The starting design is an antibody Fv set against an NPH3 domain-containing protein from Pseudomonas.

Target sequence: MIIPIQRLSPDTLQRLIEDFVSRDGTDNGDESTESQKVTRVRAELDAGSAVIYYDAEFSQCILAARDQVPPEMIRAWHEEQLS

Starting design: VH: EVQLVESGGDLVKPGGSLKLSCAASRFYFSFYGMSWVRQTPDKRLEWVATIKSNGSKKYYPDSVKGRFTISRDNAKNTLYLQMSSLRSEDTAMYYCARIDLGTMGYWGQGTSVTVSS VL: DVVMTQTPLSLPVSLGDQASISCRSSQSLVDSDGINYLHWYLQKPGQSPKVLMYKASNRFSGVSDRFSGSGSGTDFTLKISRVEAEDLGVYFCSQTYHSPLTFGAGTKLELK

Modelled complex:
């Protein structure tokens, strides 16, 4: 259920990244800019420390940190880009 | 669709304690930061607490800091608000909310807390 | 604390009218990348609040394109191009740039 980022339209990918940087808090006093947060998420996606997960039950894509995804889902993904 | 259901609201005396729960379903609870927001009888909205998705950080306004504790159990898909040293100004409808795009994207139906002598 | 001032507090309309709601903050809500941390909610009678707009001008998923948001820094506006019965209720602005998070007092959109 993990989706390669290349399968997503630029607009869909942008919305997922935007959701991820904003999802974990309304972070008052965070010194990072939104641009800096987006850049870090892009690097995490490239490195595989963040993944895009398709949720078939809710028909939605969710960007999440790899360590937040259940290990059985990571193991079910056999492509070499995930380790 | 995202579902949030609050419970545990009650009538309590000043100085009392109360623990609110918010049952989350139809989304991966552990992927989202969560907040409590209250609506006072005059219909004003006031932020109460925020917790990061993994529980690592918690944030409060000064009006409740030291009296209220937000917590979560990701295995049970449940958000909590432990309230102590309750005051009459804590009387409100308490909502749990999921954080989306930097704001409260989805809200529950609320649970009513009344603090009265 | 950042004070959020909404005007008007009550806005009587006829169905099909345009409506405009103002929100002013006591401190700037824009970051160095030009992002405004100003959001809009609608609370319909007997319901909990529901998000409409995030970061000043972006509609939340499922929100009609009749809603538009504008403004930057301290002055923000929500516009409804053609008011429908489902739009009636209380509109709140909120800010998430400064601690504590704060809300405006609300603008009640109601029929004349």
């Amino acid at each position: 259920m993990i989706i390669p980022i290349q399968r997503l339209s630029p607009d869909t990918l942008q919305r997922l990244i935007e959701d991820f940087v904003s999802r974990d808090g309304t972070d008052n006093g965070d010194e990072s800019t939104e641009s800096q947060k987006v850049t870090r998420v892009r690097a995490e996606l490239d490195a595989g420390s963040a993944v895009i997960y398709y949720d078939a039950e809710f028909s939605q894509c969710i960007l999440a940190a790899r360590d937040q995804v259940p290990p059985e889902m990571i193991r079910a993904w056999h492509e070499e880009q995930l380790s | 669709e995202v579902q949030l259901v609050e419970s545990g609201g009650d009538l309590v005396k000043p100085g009392g304690s109360l623990k609110l729960s918010c049952a989350a379903s139809r989304f991966y609870f552990s992927f989202y930061g969560m907040s409590w927001v209250r609506q006072t009888p005059d219909k004003r909205l006031e932020w109460v607490a925020t917790i990061k998705s993994n529980g690592s950080k918690k944030y409060y306004p000064d009006s409740v800091k030291g009296r209220f504790t937000i917590s979560r159990d990701n295995a049970k898909n449940t958000l909590y608000l432990q309230m102590s040293s309750l005051r009459s100004e804590d009387t409100a409808m308490y909502y749990c909310a999921r954080i989306d795009l930097g704001t409260m994207g989805y809200w529950g139906q609320g649970t009513s807390v009344t603090v009265s002598s | 604390d950042v004070v959020m001032t909404q005007t008007p507090l009550s806005l009587p309309v006829s169905l099909g009218d345009q409506a405009s709601i103002s929100c002013r903050s006591s401190q700037s809500l824009v970051d160095s990348d030009g992002i405004n941390y100003l959001h809009w909610y609608l609370q319909k009678p007997g319901q909990s609040p529901k998000v409409l707009m995030y970061k000043a001008s972006n509609r939340f998923s499922g929100v009609s394109d009749r809603f538009s948001g504008s403004g930057s820094g301290t002055d923000f506006t929500l516009k409804i191009s053609r008011v429908e019965a489902e739009d009636l209720g209380v509109y709140f602005c909120s800010q998430t740039y400064h601690s504590p998070l704060t809300f405006g007092a609300g603008t009640k959109l109601e029929l004349k």

All structures and outcomes here are computed, not measured, and reflect how a model rates each variant's predicted interface. Numbering is sequential along each chain. Antibody residues are marked VH or VL, and unmarked residues belong to the target.

The Fv sits over a helix bearing Ser22, Arg23 and Asp24, and over the loop that follows. VH Gly33 and VH Gly102 make backbone hydrogen bonds with the helix, while VH Tyr28 and VH Phe31 rest against Ile62 on a strand. VL meets the loop at Thr26 and Asn28, and VL Lys55 forms a salt bridge with Glu34.

Problem: What happens with VH G33A in CDR-H1, VH L101G in CDR-H3 and VL Y97F in CDR-L3?

Solution: Computed binding is about the same, so the starting design remains the incumbent, the best so far. VH Ala33 keeps the backbone bond to Arg23 and adds packing against Asp24. VL Phe97 gains a backbone bond with Gly29, while removing the VH Leu101 side chain gives up contact with Asp19. Gains and losses may cancel.

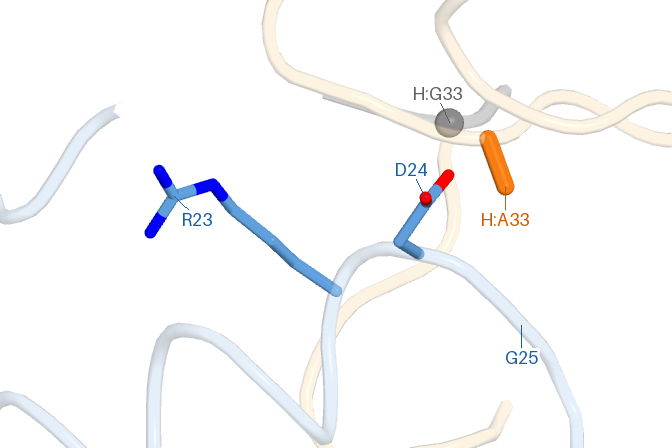
VH G33A beside Arg23, Asp24 and Gly25, with the old side chain gray, the new one orange and target residues blue. Dashes in these pictures mark polar contacts in a single prediction; only those that persist from model to model count as bonds in the text.

Problem: How does a variant with VH S53R in CDR-H2, VH G102N in CDR-H3 and VL T96A in CDR-L3 fare?

Solution: It is predicted to bind better and becomes the incumbent. Where serine hydrogen-bonds to Asp24 and Gln68, VH Arg53 forms a salt bridge with Asp24 and reaches the Phe20 backbone, despite lying near the positive Arg23. VH Asn102 keeps the backbone bond with Ser22 and adds a bond to the Gly25 backbone. VL Ala96 trades packing on Thr26 for a backbone hydrogen bond. Charge pairing plausibly helps, but this variant cannot apportion the credit.

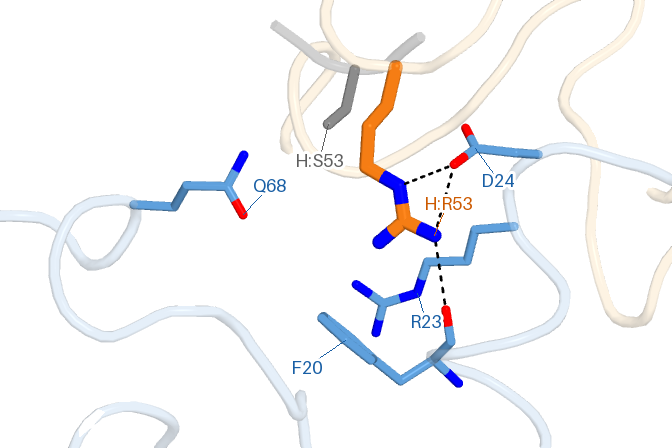
VH S53R with Phe20, Arg23, Asp24 and Gln68.

Problem: What follows from VH S30A in CDR-H1 together with VH K52G in CDR-H2?

Solution: Computed binding goes down sharply, and the incumbent stays. In the incumbent, VH Ser30 bonds to Gln68 through its backbone, and VH Lys52 lies against Asp24 and pairs with Asp27. The model cannot place the variant reliably, so its contacts are unknown. Glycine may cost both side-chain contact and loop rigidity.

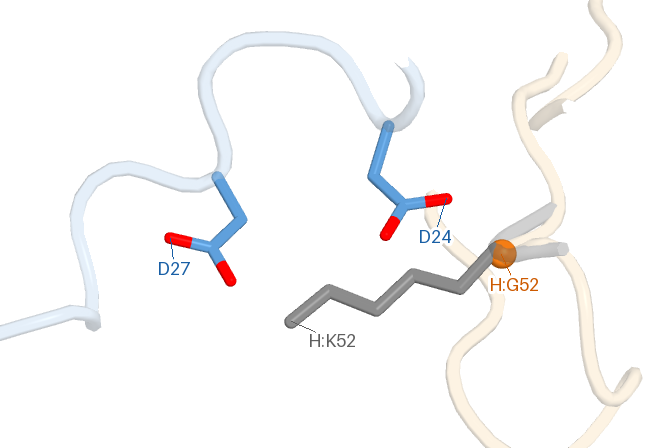
VH K52G, laid onto the earlier design's pose, near Asp24 and Asp27.

Problem: What does VH K52F do on its own?

Solution: This change is expected to hurt and is dropped. Phenylalanine still packs against Asp24 but cannot form lysine's salt bridge with Asp27, and VH Tyr59 loses its hydrogen bond to that residue too. A rigid, nonpolar ring probably suits this acidic patch less well than a flexible lysine.

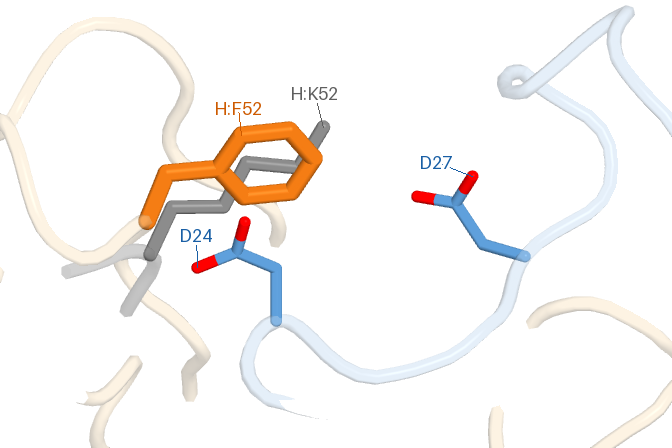
VH K52F beside Asp24 and Asp27.

Problem: How does the model respond to VH G33N in CDR-H1?

Solution: The variant is much less likely to bind, by the model, and is set aside. VH Gly33 lies backbone to backbone with Arg23, and with asparagine there no dependable pose emerges. Alanine is tolerated in the first variant, which suggests room for a methyl group but little more.

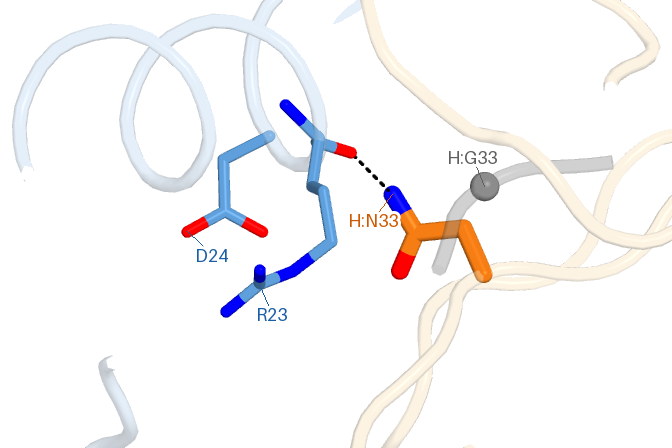
VH G33N next to Arg23 and Asp24.

Problem: What comes of pairing VH Y28K in CDR-H1 with VL Y37R in CDR-L1?

Solution: Computed binding goes up sharply, and both changes are carried forward. VH Lys28 replaces tyrosine's hydrogen bond to Asp55 with salt bridges to Asp55 and Glu57, still lying against Phe58. VL Arg37 gives up tyrosine's hydrogen bond to Glu34 and only grazes that residue and Asp27. Elsewhere, Asp27 exchanges VH Lys52 and VH Tyr59 for VH Asn102 as a partner. Both changes put positive charge near acidic residues, so either may contribute.

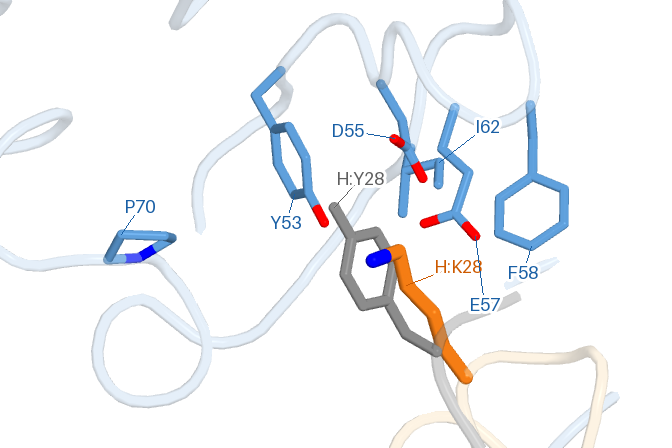
VH Y28K among Asp55, Glu57, Phe58 and Ile62.

Problem: What if CDR-L1 takes VL D33Y and VL R37Q?

Solution: The variant is predicted to bind far worse, and the incumbent holds. VL Tyr33 keeps aspartate's bonds to the Glu34 and Ser35 backbone, but loses the Ser35 side-chain bond and the packing on Thr33. VL Gln37, like arginine, makes only glancing contact. The ring may fit the start of this helix poorly, or the lost positive charge may matter.

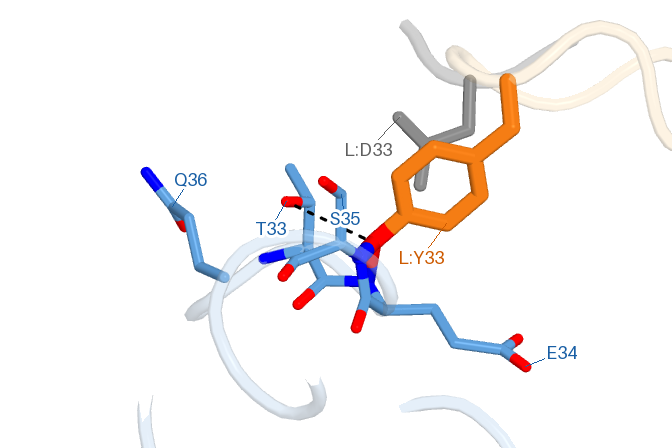
VL D33Y alongside Thr33, Glu34, Ser35 and Gln36.

Problem: What is the effect of VH F31Y, which adds a hydroxyl in CDR-H1?

Solution: The change is expected to help and joins the incumbent. Phenylalanine lies against Ile62, Ala64 and Gln68. Tyrosine keeps Ile62, settles against Phe20, Arg23 and Leu63, and hydrogen-bonds to the Leu63 backbone. The hydroxyl probably anchors the ring between helix and strand. Meanwhile, VH Tyr32 gains a bond to Gln60 and VH Asp100 a salt bridge with Arg23, although VH Lys28 lets go of Glu57.

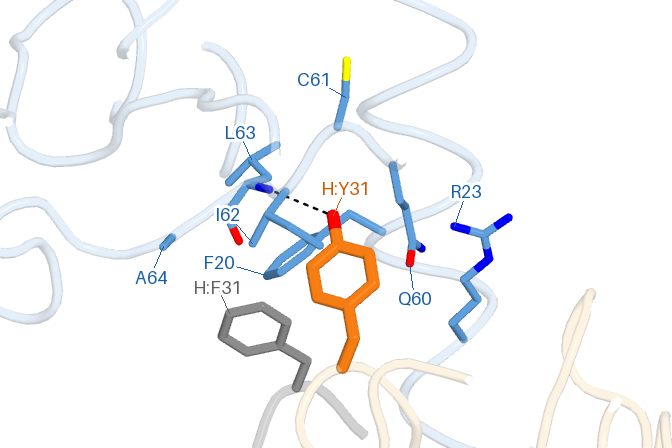
VH F31Y with Phe20, Arg23, Ile62 and Leu63.

Problem: What happens when VH Y31F and VH R53S restore the starting residues at those positions?

Solution: Computed binding goes down steeply, so neither is kept. VH Phe31 loses the Leu63 bond and returns toward Ala64 and Gln68. VH Ser53 still hydrogen-bonds to Asp24 but lacks the salt bridge and the reach to Phe20. The drop exceeds the gain from VH F31Y alone, suggesting that the arginine matters too.

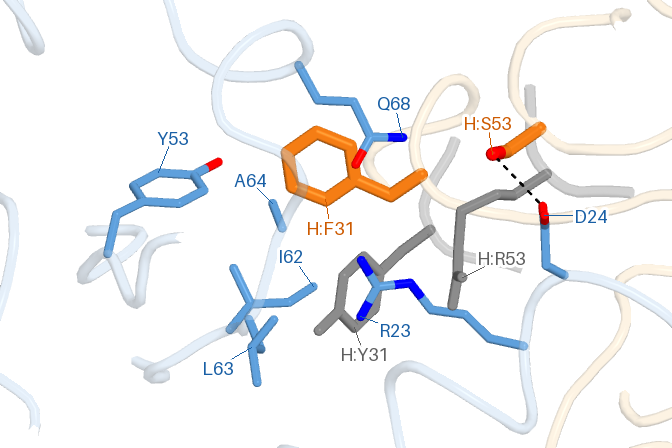
VH Y31F and VH R53S near Arg23, Asp24, Ile62 and Gln68.

Problem: How do VH K52M and VH R53S in CDR-H2 fare with VH N102P in CDR-H3?

Solution: The variant is predicted to bind much worse and is discarded. Its placement is too uncertain to read contacts from. It removes the positive side chains lying against Asp24, along with the asparagine that bonds to Gly25 and Asp27. Proline also lacks a backbone NH, which could disturb the pairing with Ser22. Any of these might be responsible.

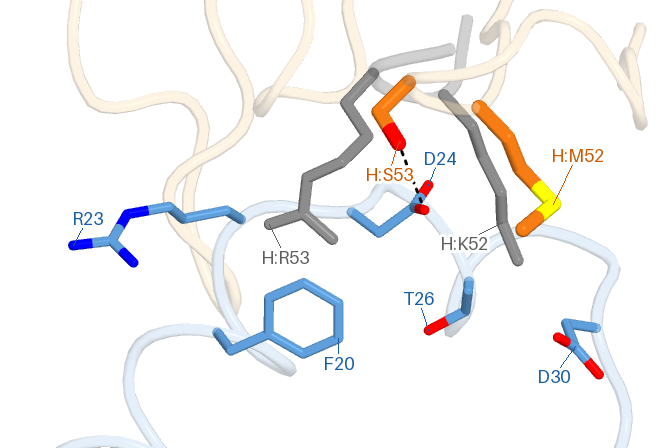
VH R53S and VH K52M with Phe20, Arg23, Asp24 and Thr26.

Problem: What does VH R53F alone do in CDR-H2?

Solution: It is expected to hurt greatly, and arginine stays. Phenylalanine preserves the packing against Phe20 and Asp24 and the backbone bond to Asp24, but can neither form the salt bridge nor bond to the Phe20 backbone. VH Lys28 also loses its pairing with Asp55. Bulk apparently cannot substitute for arginine's charge and hydrogen bonding.

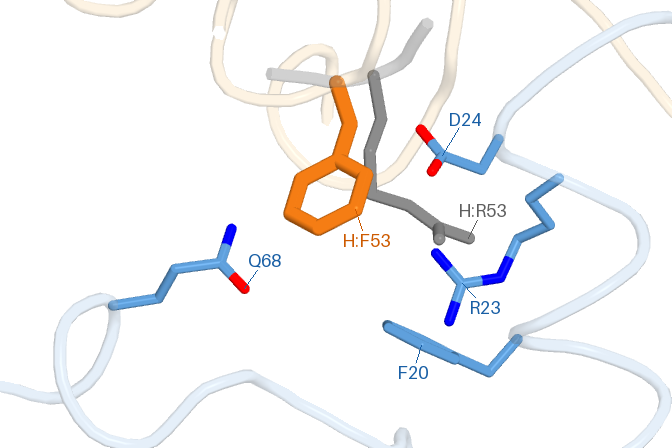
VH R53F beside Phe20, Arg23, Asp24 and Gln68.

Problem: What results from VH Y31F in CDR-H1 with VH I51V in CDR-H2?

Solution: The variant is less likely to bind, by the model, and is not kept. VH position 51 only brushes Asp24 with either side chain. VH Phe31 again loses the Leu63 bond, and the links from VH Tyr32 to Gln60 and VH Asp100 to Arg23 disappear. Given the result for VH F31Y alone, the missing hydroxyl is the likelier cause.

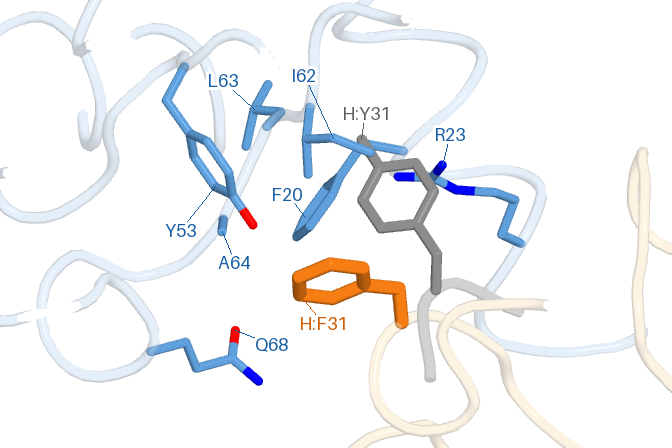
VH Y31F among Phe20, Arg23, Ile62, Leu63 and Ala64.

Problem: What about VL I35L in CDR-L1, with VL Y97A and VL S99Y in CDR-L3?

Solution: Computed binding goes down, leaving the incumbent in place. VL Leu35, like isoleucine, hardly reaches Glu34. VL Ala97 loses tyrosine's backbone bond with Gly29, and VL Tyr99 loses serine's hydrogen bond to Asn28. A looser hold on the target loop is a plausible cause, though no single change can be blamed.

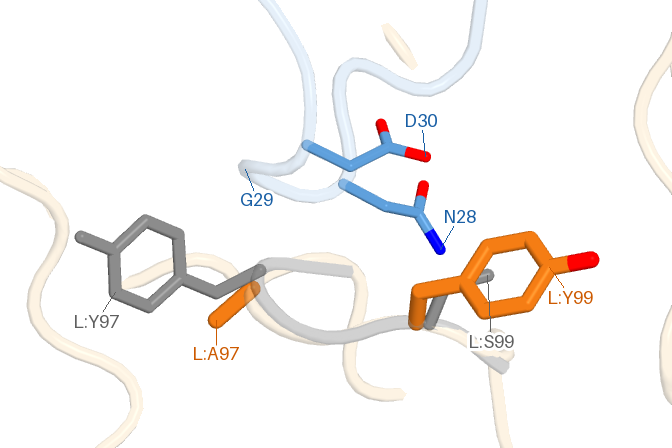
VL Y97A and VL S99Y by Asn28, Gly29 and Asp30.

Problem: How does the combination of VH Y31F, VH G33L and VL D33V fare?

Solution: By the model it is far less likely to bind, and it is dropped. No trustworthy pose is found. The changes remove the hydroxyl that bonds to Leu63 and the carboxylate that bonds to Thr33 and Ser35. Leucine may also crowd the close approach to Arg23, consistent with VH G33N.

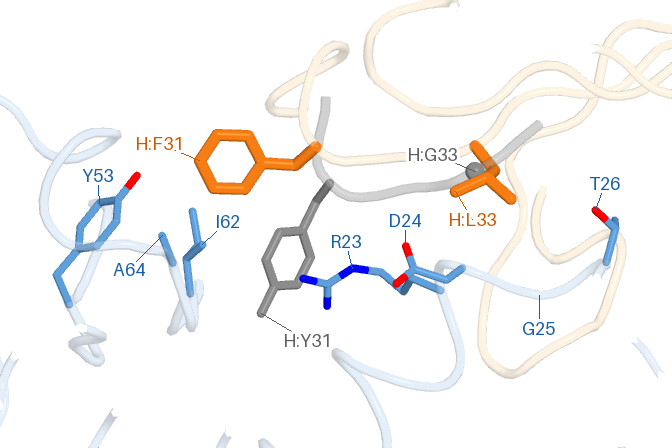
VH Y31F and VH G33L with Arg23, Asp24, Gly25 and Ile62.

Problem: What does VL A96Y do in CDR-L3?

Solution: The variant is predicted to bind worse, so alanine stays. Alanine only skims the target loop, whereas tyrosine packs against Thr26 and makes a backbone bond with Asn28. However, VH Asn102 loses its bond to Asp27, and VL Asp33 its hold on Thr33. The larger ring may gain its contacts by nudging the loop away from other partners.

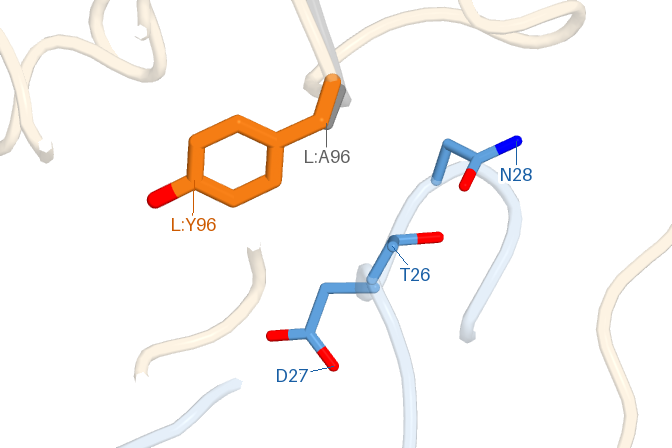
VL A96Y next to Thr26, Asp27 and Asn28.

The best design overall carries VH Y28K, F31Y, S53R and G102N with VL Y37R and T96A. It is predicted to bind far better than the start, and its interface is modelled with confidence.

Final design: VH: EVQLVESGGDLVKPGGSLKLSCAASRFKFSYYGMSWVRQTPDKRLEWVATIKRNGSKKYYPDSVKGRFTISRDNAKNTLYLQMSSLRSEDTAMYYCARIDLNTMGYWGQGTSVTVSS VL: DVVMTQTPLSLPVSLGDQASISCRSSQSLVDSDGINRLHWYLQKPGQSPKVLMYKASNRFSGVSDRFSGSGSGTDFTLKISRVEAEDLGVYFCSQAYHSPLTFGAGTKLELK

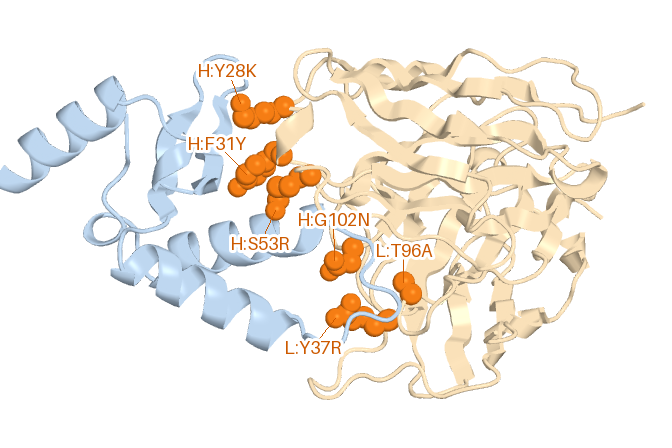
The final complex, with the target pale blue, the binder pale orange and side chains that differ from the start as orange spheres.

The predictions favor a binder that grips the target from Ser22 to Asp24 while reaching the nearby strand. The clearest preferences are arginine at VH 53, pairing with Asp24, and tyrosine at VH 31, bonding to the Leu63 backbone. VH 33 is best kept very small, and lysine is preferred to phenylalanine at VH 52.

With support only from combined changes, the predictions also favor positive residues at VH 28 and VL 37, near acidic patches, and compact hydrogen-bonding residues along Gly25 to Ser35: VH Asn102, VL Asp33 and VL Ser99. They argue against bulk at VH 33 or VL 96, and against replacing the positive side chains around Asp24 with nonpolar rings.